The site on tRNA 2-thiouridine synthesizing protein A from Rhodospirillaceae poses a mixed chemical problem. A strand offers backbone groups that need hydrogen-bond partners in the right register, while the neighbouring N-terminal loop sets nonpolar proline rings among charged side chains. The binder, a nanobody of 124 residues, has to accommodate both. All structures and outcomes here are computed, so each change in binding is a prediction rather than a measurement.

Target sequence: MTATDPPNADRTADRVLDARDLRCPLPVLRARKVLVGMEAGAVLEVCANDPASVEDFRRFCEQGAADLVAQHAEGDGLYRHWLRRRPA

Starting nanobody: EVQLVESGGGLVRAGGSLRLSCAASLRSSFGSNYNMGWFRQDPGKEREFVAAINWIDGSTSYPDSVKGRFTISKDNARNAVYLQMNNLKPEDTAVYYCAVWWTEGNGRWDLFYWGQGTQVTVSS

A model of the two together, with the target as the first chain:
Amino acid sequence: MTATDPPNADRTADRVLDARDLRCPLPVLRARKVLVGMEAGAVLEVCANDPASVEDFRRFCEQGAADLVAQHAEGDGLYRHWLRRRPA
Amino acid sequence: EVQLVESGGGLVRAGGSLRLSCAASLRSSFGSNYNMGWFRQDPGKEREFVAAINWIDGSTSYPDSVKGRFTISKDNARNAVYLQMNNLKPEDTAVYYCAVWWTEGNGRWDLFYWGQGTQVTVSS
């Protein structure tokens, strides 16, 4: 049996960064600055409206800047990214 | 990118049936390990899980509130899912969203794409 547990679409965050109308690389740069000021383990939600943000934040997290928790591409063009601050 | 188009919503009397459809437009391959399914939402509330199907093995999942009444199925060739809703109740009234979600490494749920939603209204 490979049926997964019901997905949890409910996401919470300790801070929200509104990066809508910003273009690469500004959403990632802003998220980095906010994350530095957060406690380890805390979660930042970044709101973007650029489809490129999905790959941009994936690469950002692959480079070790934060842990990627989730990404939602909403039907209205909103992209929501949840990033966990890594331990120092 | 991924786009999802829902259809099949509408107004139906309690006890009736509806079938929702969702076609996915995939610009890049997800690979093989993703789920498609349905959530529903009343205004001001969080989206509630309704049904899921795993794209590889076809396994399904439902909450107790819809078990036995709702059935999800898929069409691999069309990259589409369907939700057959039988014995509808007024409390099933909601906007129904199609979703695709993909597990990135480590087996965690970390990417959702959502449709725009289709209204289902069940009158008593």
């Amino acid at each position: 049996m490979t049926a997964t547990d019901p997905p949890n679409a409910d996401r919470t965050a300790d801070r929200v960064l509104d990066a809508r109308d910003l273009r690469c690389p500004l959403p990632v740069l802003r998220a980095r600055k906010v994350l530095v000021g957060m406690e380890a383990g805390a979660v930042l939600e970044v709101c973007a409206n650029d489809p490129a943000s999905v790959e941009d934040f994936r690469r950002f997290c692959e480079q070790g800047a934060a842990d990627l928790v989730a990404q939602h591409a909403e039907g209205d063009g909103l992209y929501r990214h949840w990033l966990r601050r890594r331990p120092a | 990118e991924v786009q999802l188009v829902e259809s099949g919503g509408g107004l139906v009397r309690a006890g009736g049936s509806l079938r929702l459809s969702c076609a996915a437009s995939l610009r890049s391959s997800f690979g093989s390990n993703y789920n498609m399914g349905w959530f529903r939402q009343d205004p001001g509330k969080e989206r509630e899980f309704v049904a899921a199907i795993n794209w590889i093995d076809g396994s399904t999942s439902y909450p107790d509130s819809v078990k036995g009444r709702f059935t999800i199925s898929k069409d691999n060739a069309r990259n589409a899912v369907y939700l057959q809703m039988n014995n509808l109740k007024p409390e099933d009234t909601a906007v129904y969203y199609c979703a695709v979600w993909w597990t990135e490494g480590n087996g965690r749920w970390d990417l959702f794409y959502w449709g725009q939603g289709t209204q289902v209204t069940v009158s008593s």

Numbering is sequential along each chain, with no antibody scheme applied. In the starting model, binder residues D110 and F112 of CDR3 and the adjoining framework residue W114 pair their backbones with target Q71, A73 and G75. Binder F39, F49 and W101 gather around target P7, and binder R47 forms a salt bridge with target E74. This design is the first reference. Each step alters the reference, the best design so far, and is compared with it.

Step 1 introduces D110T+F112M+Y113F into CDR3, and predicted binding is much weaker. These residues lie along the target strand, with F112 also touching target P7 and H72, and Y113 resting against A73. The variant cannot be placed reliably, so its contacts are unknown and no single change can be blamed. The reference is kept.

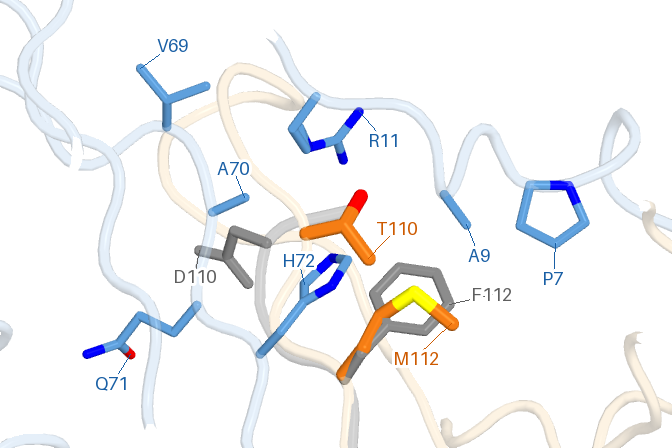
F112M and D110T near target P7, Q71 and H72, with the variant overlaid on the reference pose; old side chains are gray, new ones orange and target residues blue. The close-ups each come from a single predicted structure, whose polar contacts are dashed; some don't hold up in repeat predictions, and the text doesn't count them.

With G107R+F112V in step 2, the modelled interface improves greatly. Position 107 in CDR3 makes no persistent target contact as either residue. V112 retains the phenylalanine's contacts with target P7 and H72 and its backbone bonds to Q71 and A73, while binder R47 gains a hydrogen bond to the backbone of target A9. Valine is compact and favours strand geometry, which may suit this position, although its effect is not isolated. Both changes enter the reference.

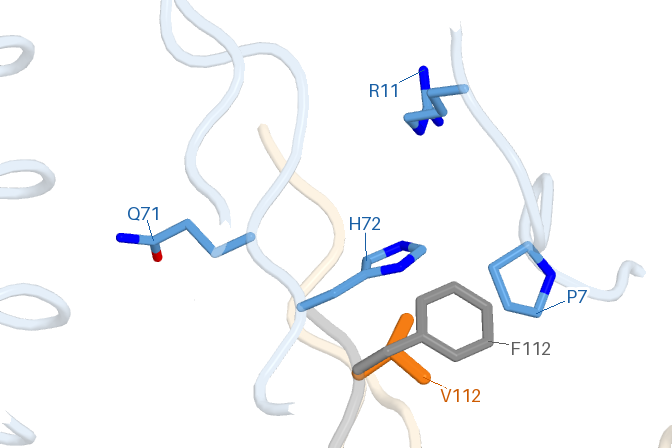
F112V beside target P7, R11, Q71 and H72.

Step 3, N33A+D57G+S61A+R107F, makes predicted binding far weaker. Binder N33 in CDR1 and S61 in CDR2 only graze target M1 and T4, and the other positions have no lasting contact. No dependable complex emerges, a result these sparse contacts do not explain, and the changes are dropped.

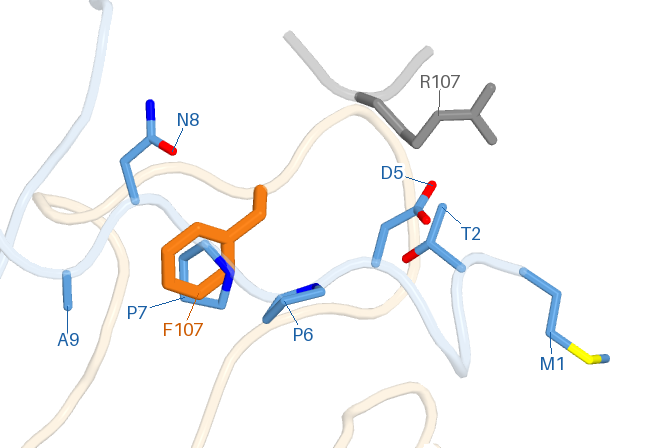
R107F near target D5, P6 and P7, with the variant overlaid on the reference pose.

The modelled interface deteriorates sharply with S61D+W101S+Y113I in step 4. In the reference, CDR3 residue W101 lies against target P6 and P7, and Y113 against A73. Aromatic faces complement proline rings well, and serine offers little such surface. That loss may contribute, but the variant's placement is uncertain and the changes cannot be separated. The reference stands.

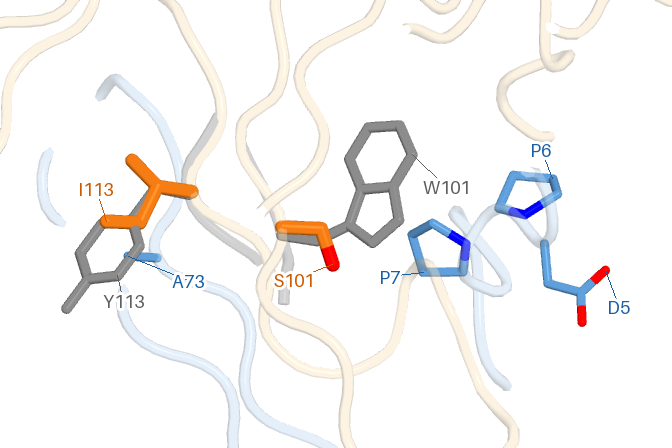
Y113I and W101S with target D5, P6, P7 and A73, superposed on the reference pose.

Step 5 combines N33H+S61T+D110Y+L111R, and predicted binding weakens greatly. Binder D110 forms a salt bridge with target R11 in the reference, which tyrosine cannot preserve, and arginine puts a charge where binder L111 meets target Q71. With no trustworthy model of the complex, neither can be identified as the cause. The set is discarded.

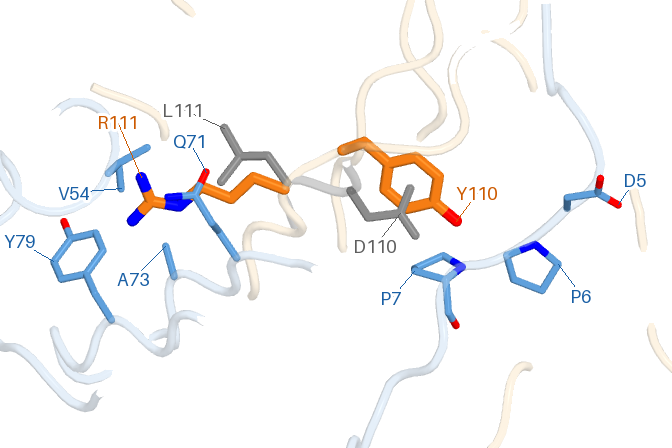
D110Y and L111R near target P6, P7, V54 and Q71, superposed on the reference pose.

In step 6, N54M+D57N+S59K in CDR2 causes a large deterioration of the modelled interface. Binder N54 lightly brushes target M1 and A3, S59 brushes T4, and D57 has no stable partner. Such marginal contacts do not account for the failure to find a convincing pose. None of the changes is retained.

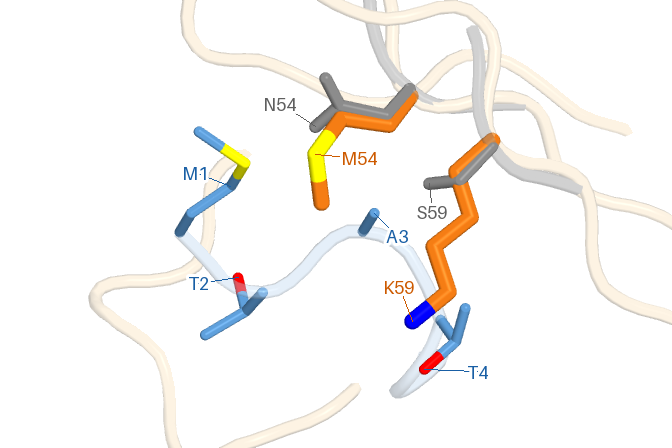
N54M and S59K by target M1, T2, A3 and T4, with the variant set onto the reference pose.

Predicted binding is much weaker for G31S+W109F+D110Y in step 7. Binder G31 in CDR1 has no regular contact, whereas W109 in CDR3 touches target R58 and L68 and hydrogen-bonds to Q71. Phenylalanine lacks the indole NH, and tyrosine removes the charge facing target R11, but the complex is too uncertain to show whether either matters. The reference is unchanged.

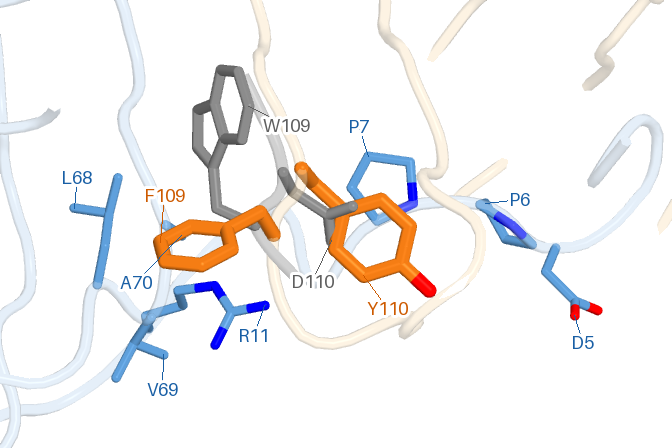
W109F and D110Y near target P7, R11, L68 and A70, overlaid on the reference pose.

Step 8 makes E104G+R108S+D110W in CDR3, and the modelled interface improves. Position 104 stays free of steady contact, and position 108 remains peripheral. W110 gives up the salt bridge with target R11 but spreads across D5, P6, P7 and A70, keeping the backbone bond to Q71 and adding one to V69. Binder F30 also comes against target R58. The indole appears to bridge the target's loop and strand, plausibly outweighing the lost ion pair, though the other changes may contribute. This variant becomes the reference.

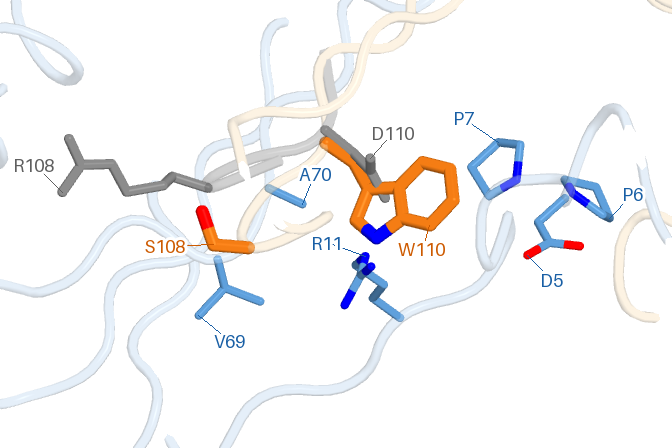
D110W and R108S beside target D5, P6, P7, R11, V69 and A70.

F30Y+L111I+Y113S, in step 9, leaves predicted binding far weaker. Binder F30 in CDR1, L111 and Y113 contact target R58, Q71 and A73, respectively. The changes add a hydroxyl, move a branch point and remove a ring, but the variant has no reliable placement from which to judge them. They are not carried forward.

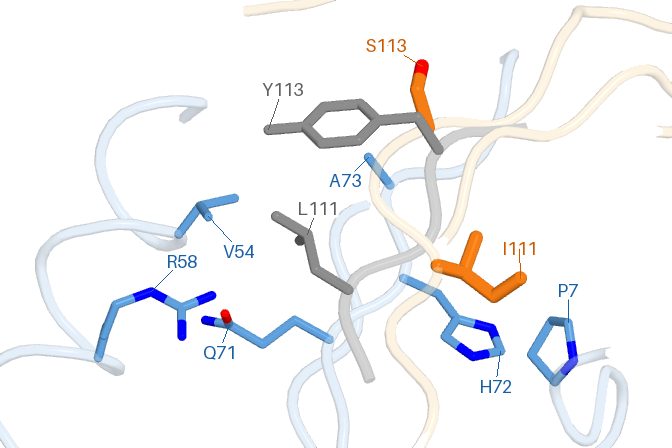
L111I and Y113S near target V54, Q71 and A73, set onto the reference pose.

Step 10 tests F30W+A52G+W109F, and the modelled interface deteriorates. W30 still meets target R58, and G52 in CDR2 remains barely in reach of T4. F109 keeps target L68 but exchanges R58 for A70 and Q71, while binder W110 loses A70. The smaller ring may settle toward the strand at its neighbour's expense. The reference is retained.

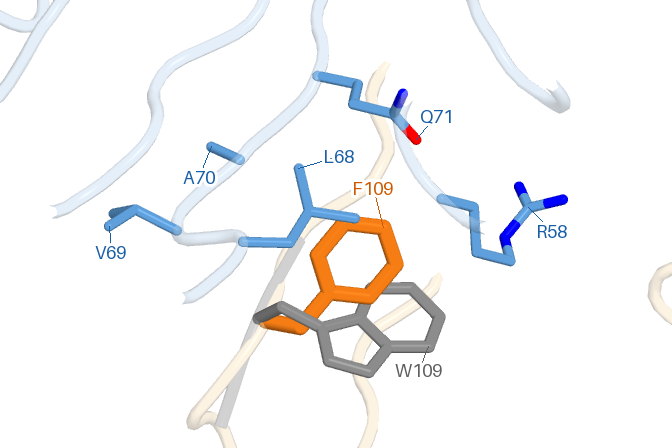
W109F among target R58, L68, V69, A70 and Q71.

With W110E+V112W in step 11, predicted binding weakens markedly. E110 restores the salt bridge with target R11 but forfeits the indole's contacts. W112 adds a hydrogen bond to target H72, and the backbone pairing survives. Binder W101, however, loses target P6 and a hydrogen bond it makes to the D5 backbone in the reference. The new polar bonds seem not to compensate for a looser hold on the loop, and the pair is rejected.

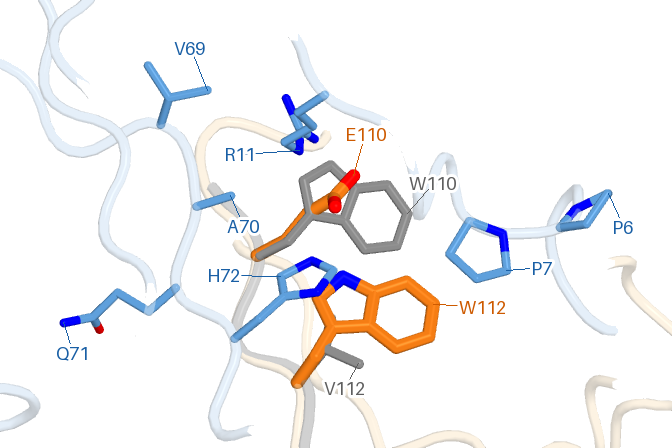
W110E and V112W with target P6, P7, R11, Q71 and H72.

Step 12 applies F30Y+V112P, and the modelled interface deteriorates severely. Binder V112 bonds through its backbone to target Q71 and A73, and proline has no amide hydrogen to donate. Disrupted pairing is a reasonable inference, but no credible pose is obtained, and F30Y, facing target R58, also appears in the unplaced variant of step 9. The reference stays.

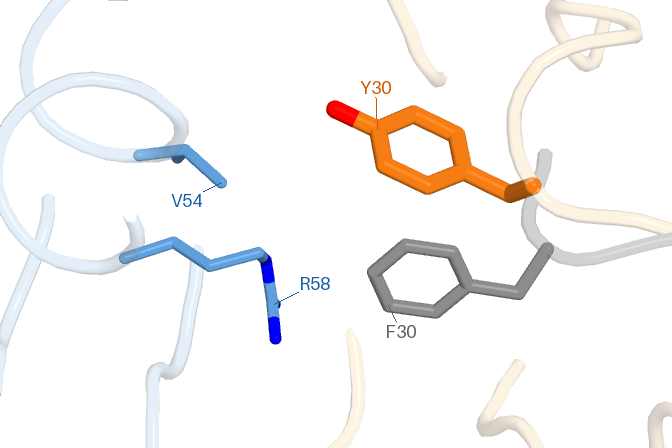
F30Y near target V54 and R58, with the variant superposed on the reference pose.

For S108G+W110Y in step 13, predicted binding is much weaker, and the complex cannot be modelled with confidence. Binder S108 only skims target L68 and V69, while W110 spans loop and strand. Tyrosine may cover that surface less well, or glycine may loosen CDR3. Every variant with Y110 so far has lacked a dependable pose, though always with other changes present. Neither change is kept.

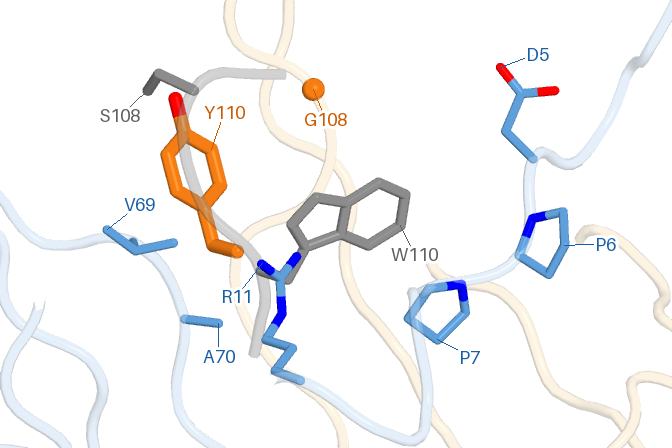
W110Y and S108G near target P6, P7, V69 and A70, overlaid on the reference pose.

Step 14 introduces V112L+Y113F, and the modelled interface deteriorates greatly. Both residues keep their predecessors' partners, target P7, Q71, H72 and A73. The losses lie elsewhere: binder W101 releases target P6 and the D5 backbone, and W110 releases D5. As in step 11, a larger residue at 112 may shift the target loop, although the missing tyrosine hydroxyl could also matter. The reference holds.

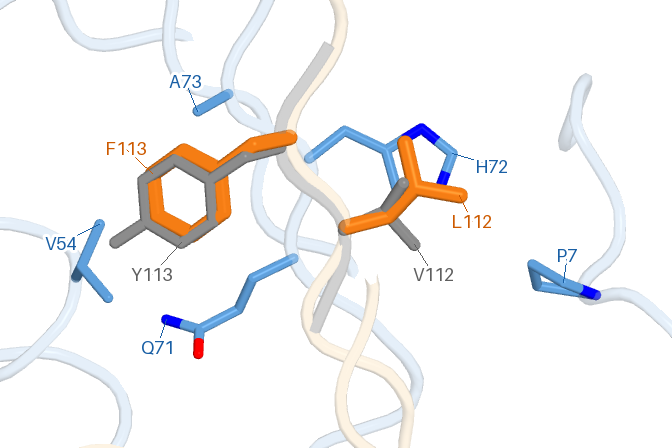
V112L and Y113F beside target P7, Q71, H72 and A73.

S59I+L111Y in step 15 gives far weaker predicted binding. Binder S59 sits at the fringe near target A3 and T4, and L111 lies against Q71. A bulky ring might crowd the paired strands, but the pose is too doubtful to confirm this. Both changes are set aside.

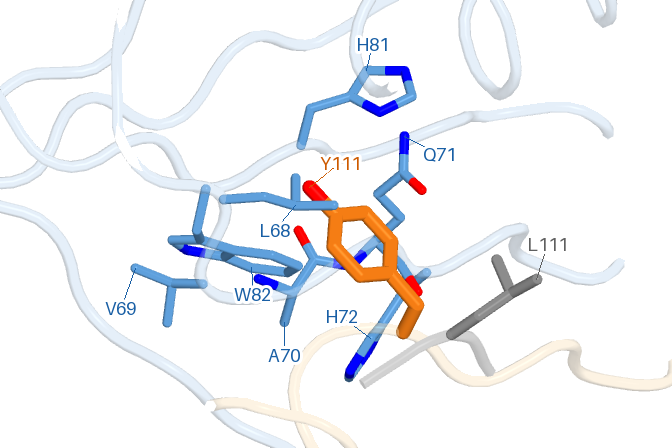
L111Y near target A70, Q71 and H72, superposed on the reference pose.

In step 16, R107G+S108R+W110D+V112Y brings a large deterioration of the modelled interface. G107 loses a faint contact with target D5, R108 stays marginal, and D110 trades the indole's contacts for the R11 salt bridge. Y112 keeps its backbone bonds and H72 but moves from target P7 to A9. Although binder F49 picks up P7, W101 again loses D5 and P6, reinforcing the inference that the grip on this loop matters. The reference is not replaced.

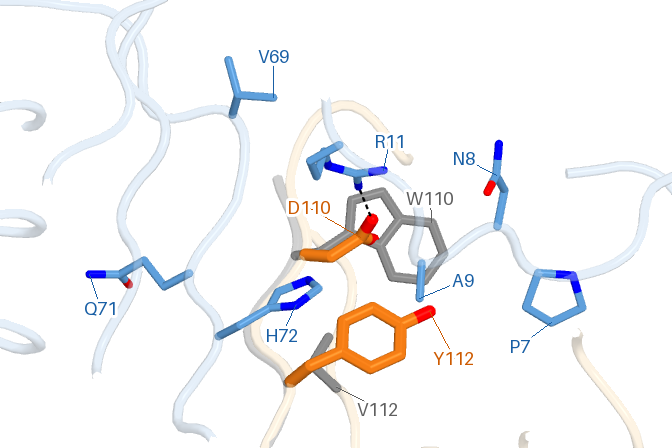
W110D and V112Y with target P7, A9, R11, Q71 and H72.

Step 17 makes F30Y+W101F+S108P, and predicted binding is much weaker. Phenylalanine shrinks the ring that covers target P6 and P7 and lacks an NH to offer the D5 backbone, while proline constrains CDR3. F30Y once more accompanies an unresolved pose, so the cause remains ambiguous. The set is dropped.

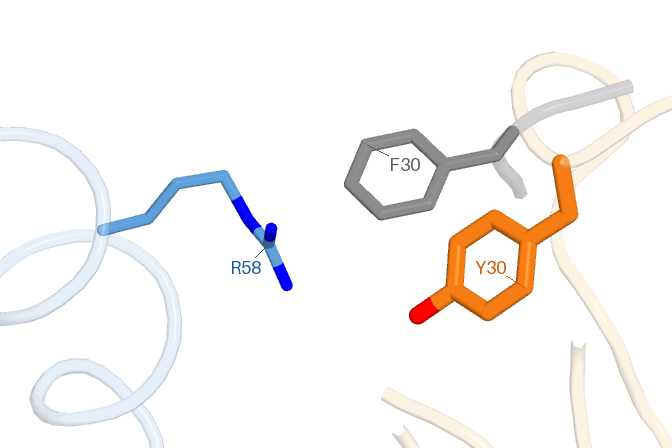
F30Y beside target R58, with the variant set onto the reference pose.

With F30L+N35A+S59R+R107K in step 18, predicted binding is stronger. K107 forms a salt bridge with target D5, which arginine only grazed. L30 gives up target R58, A35 in CDR1 leaves T4 for a slight contact with A3, and R59 stays peripheral, while binder A52 now rests against T4. The new ion pair is a plausible contributor, though it is not isolated. These changes join the reference.

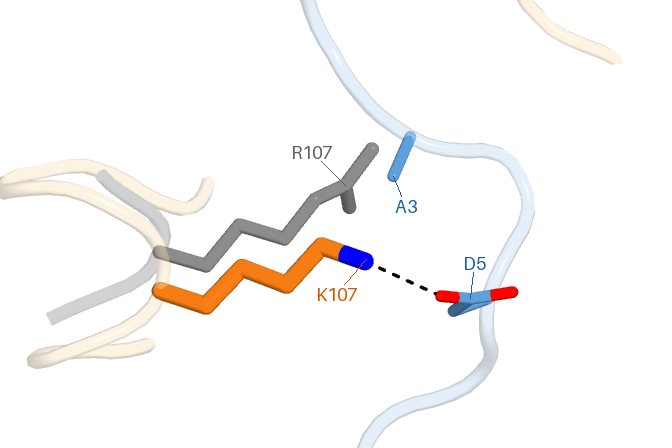
R107K near target A3 and D5.

The step 18 design is the best overall, with a confidently modelled interface and much stronger predicted binding than the start. Relative to the starting nanobody it carries F30L+N35A+S59R+E104G+G107K+R108S+D110W+F112V.

Final nanobody: EVQLVESGGGLVRAGGSLRLSCAASLRSSLGSNYAMGWFRQDPGKEREFVAAINWIDGRTSYPDSVKGRFTISKDNARNAVYLQMNNLKPEDTAVYYCAVWWTGGNKSWWLVYWGQGTQVTVSS

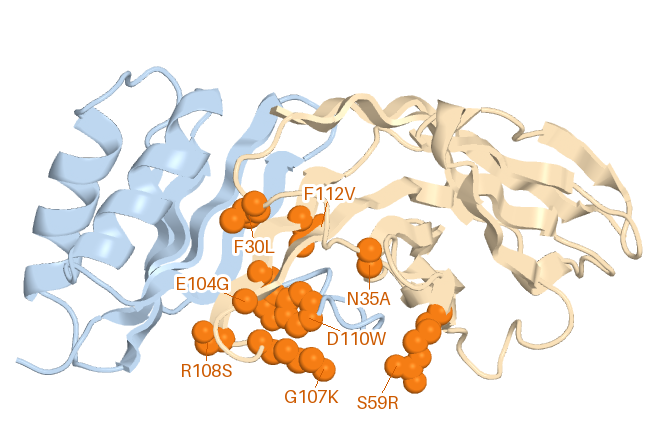
The whole final complex, with the target pale blue, the binder pale orange and side chains that differ from the start as orange spheres.

The predictions favour a binder that pairs with the target strand while holding the N-terminal loop. Binder positions 110, 112 and 114 supply backbone bonds along target V69 to G75. Tryptophans at 101 and 110 cover target P6 and P7, supported by F39 and F49, and a compact valine at 112 fits against P7 and H72. Binder W109, L111, Y113 and W114 provide aromatic or aliphatic surface along the strand. Positive charges suit the acidic edges, with binder K107 facing target D5 and R47 facing D10 and E74.

The predictions disfavour bulkier residues or proline at 112, replacing W101, and giving up W110 for tyrosine or for an acidic partner to target R11. Tyrosine at 30 also warrants caution, whereas contact from that position to target R58 appears dispensable. Because every step combines changes, these preferences are inferred from recurring patterns rather than established residue by residue.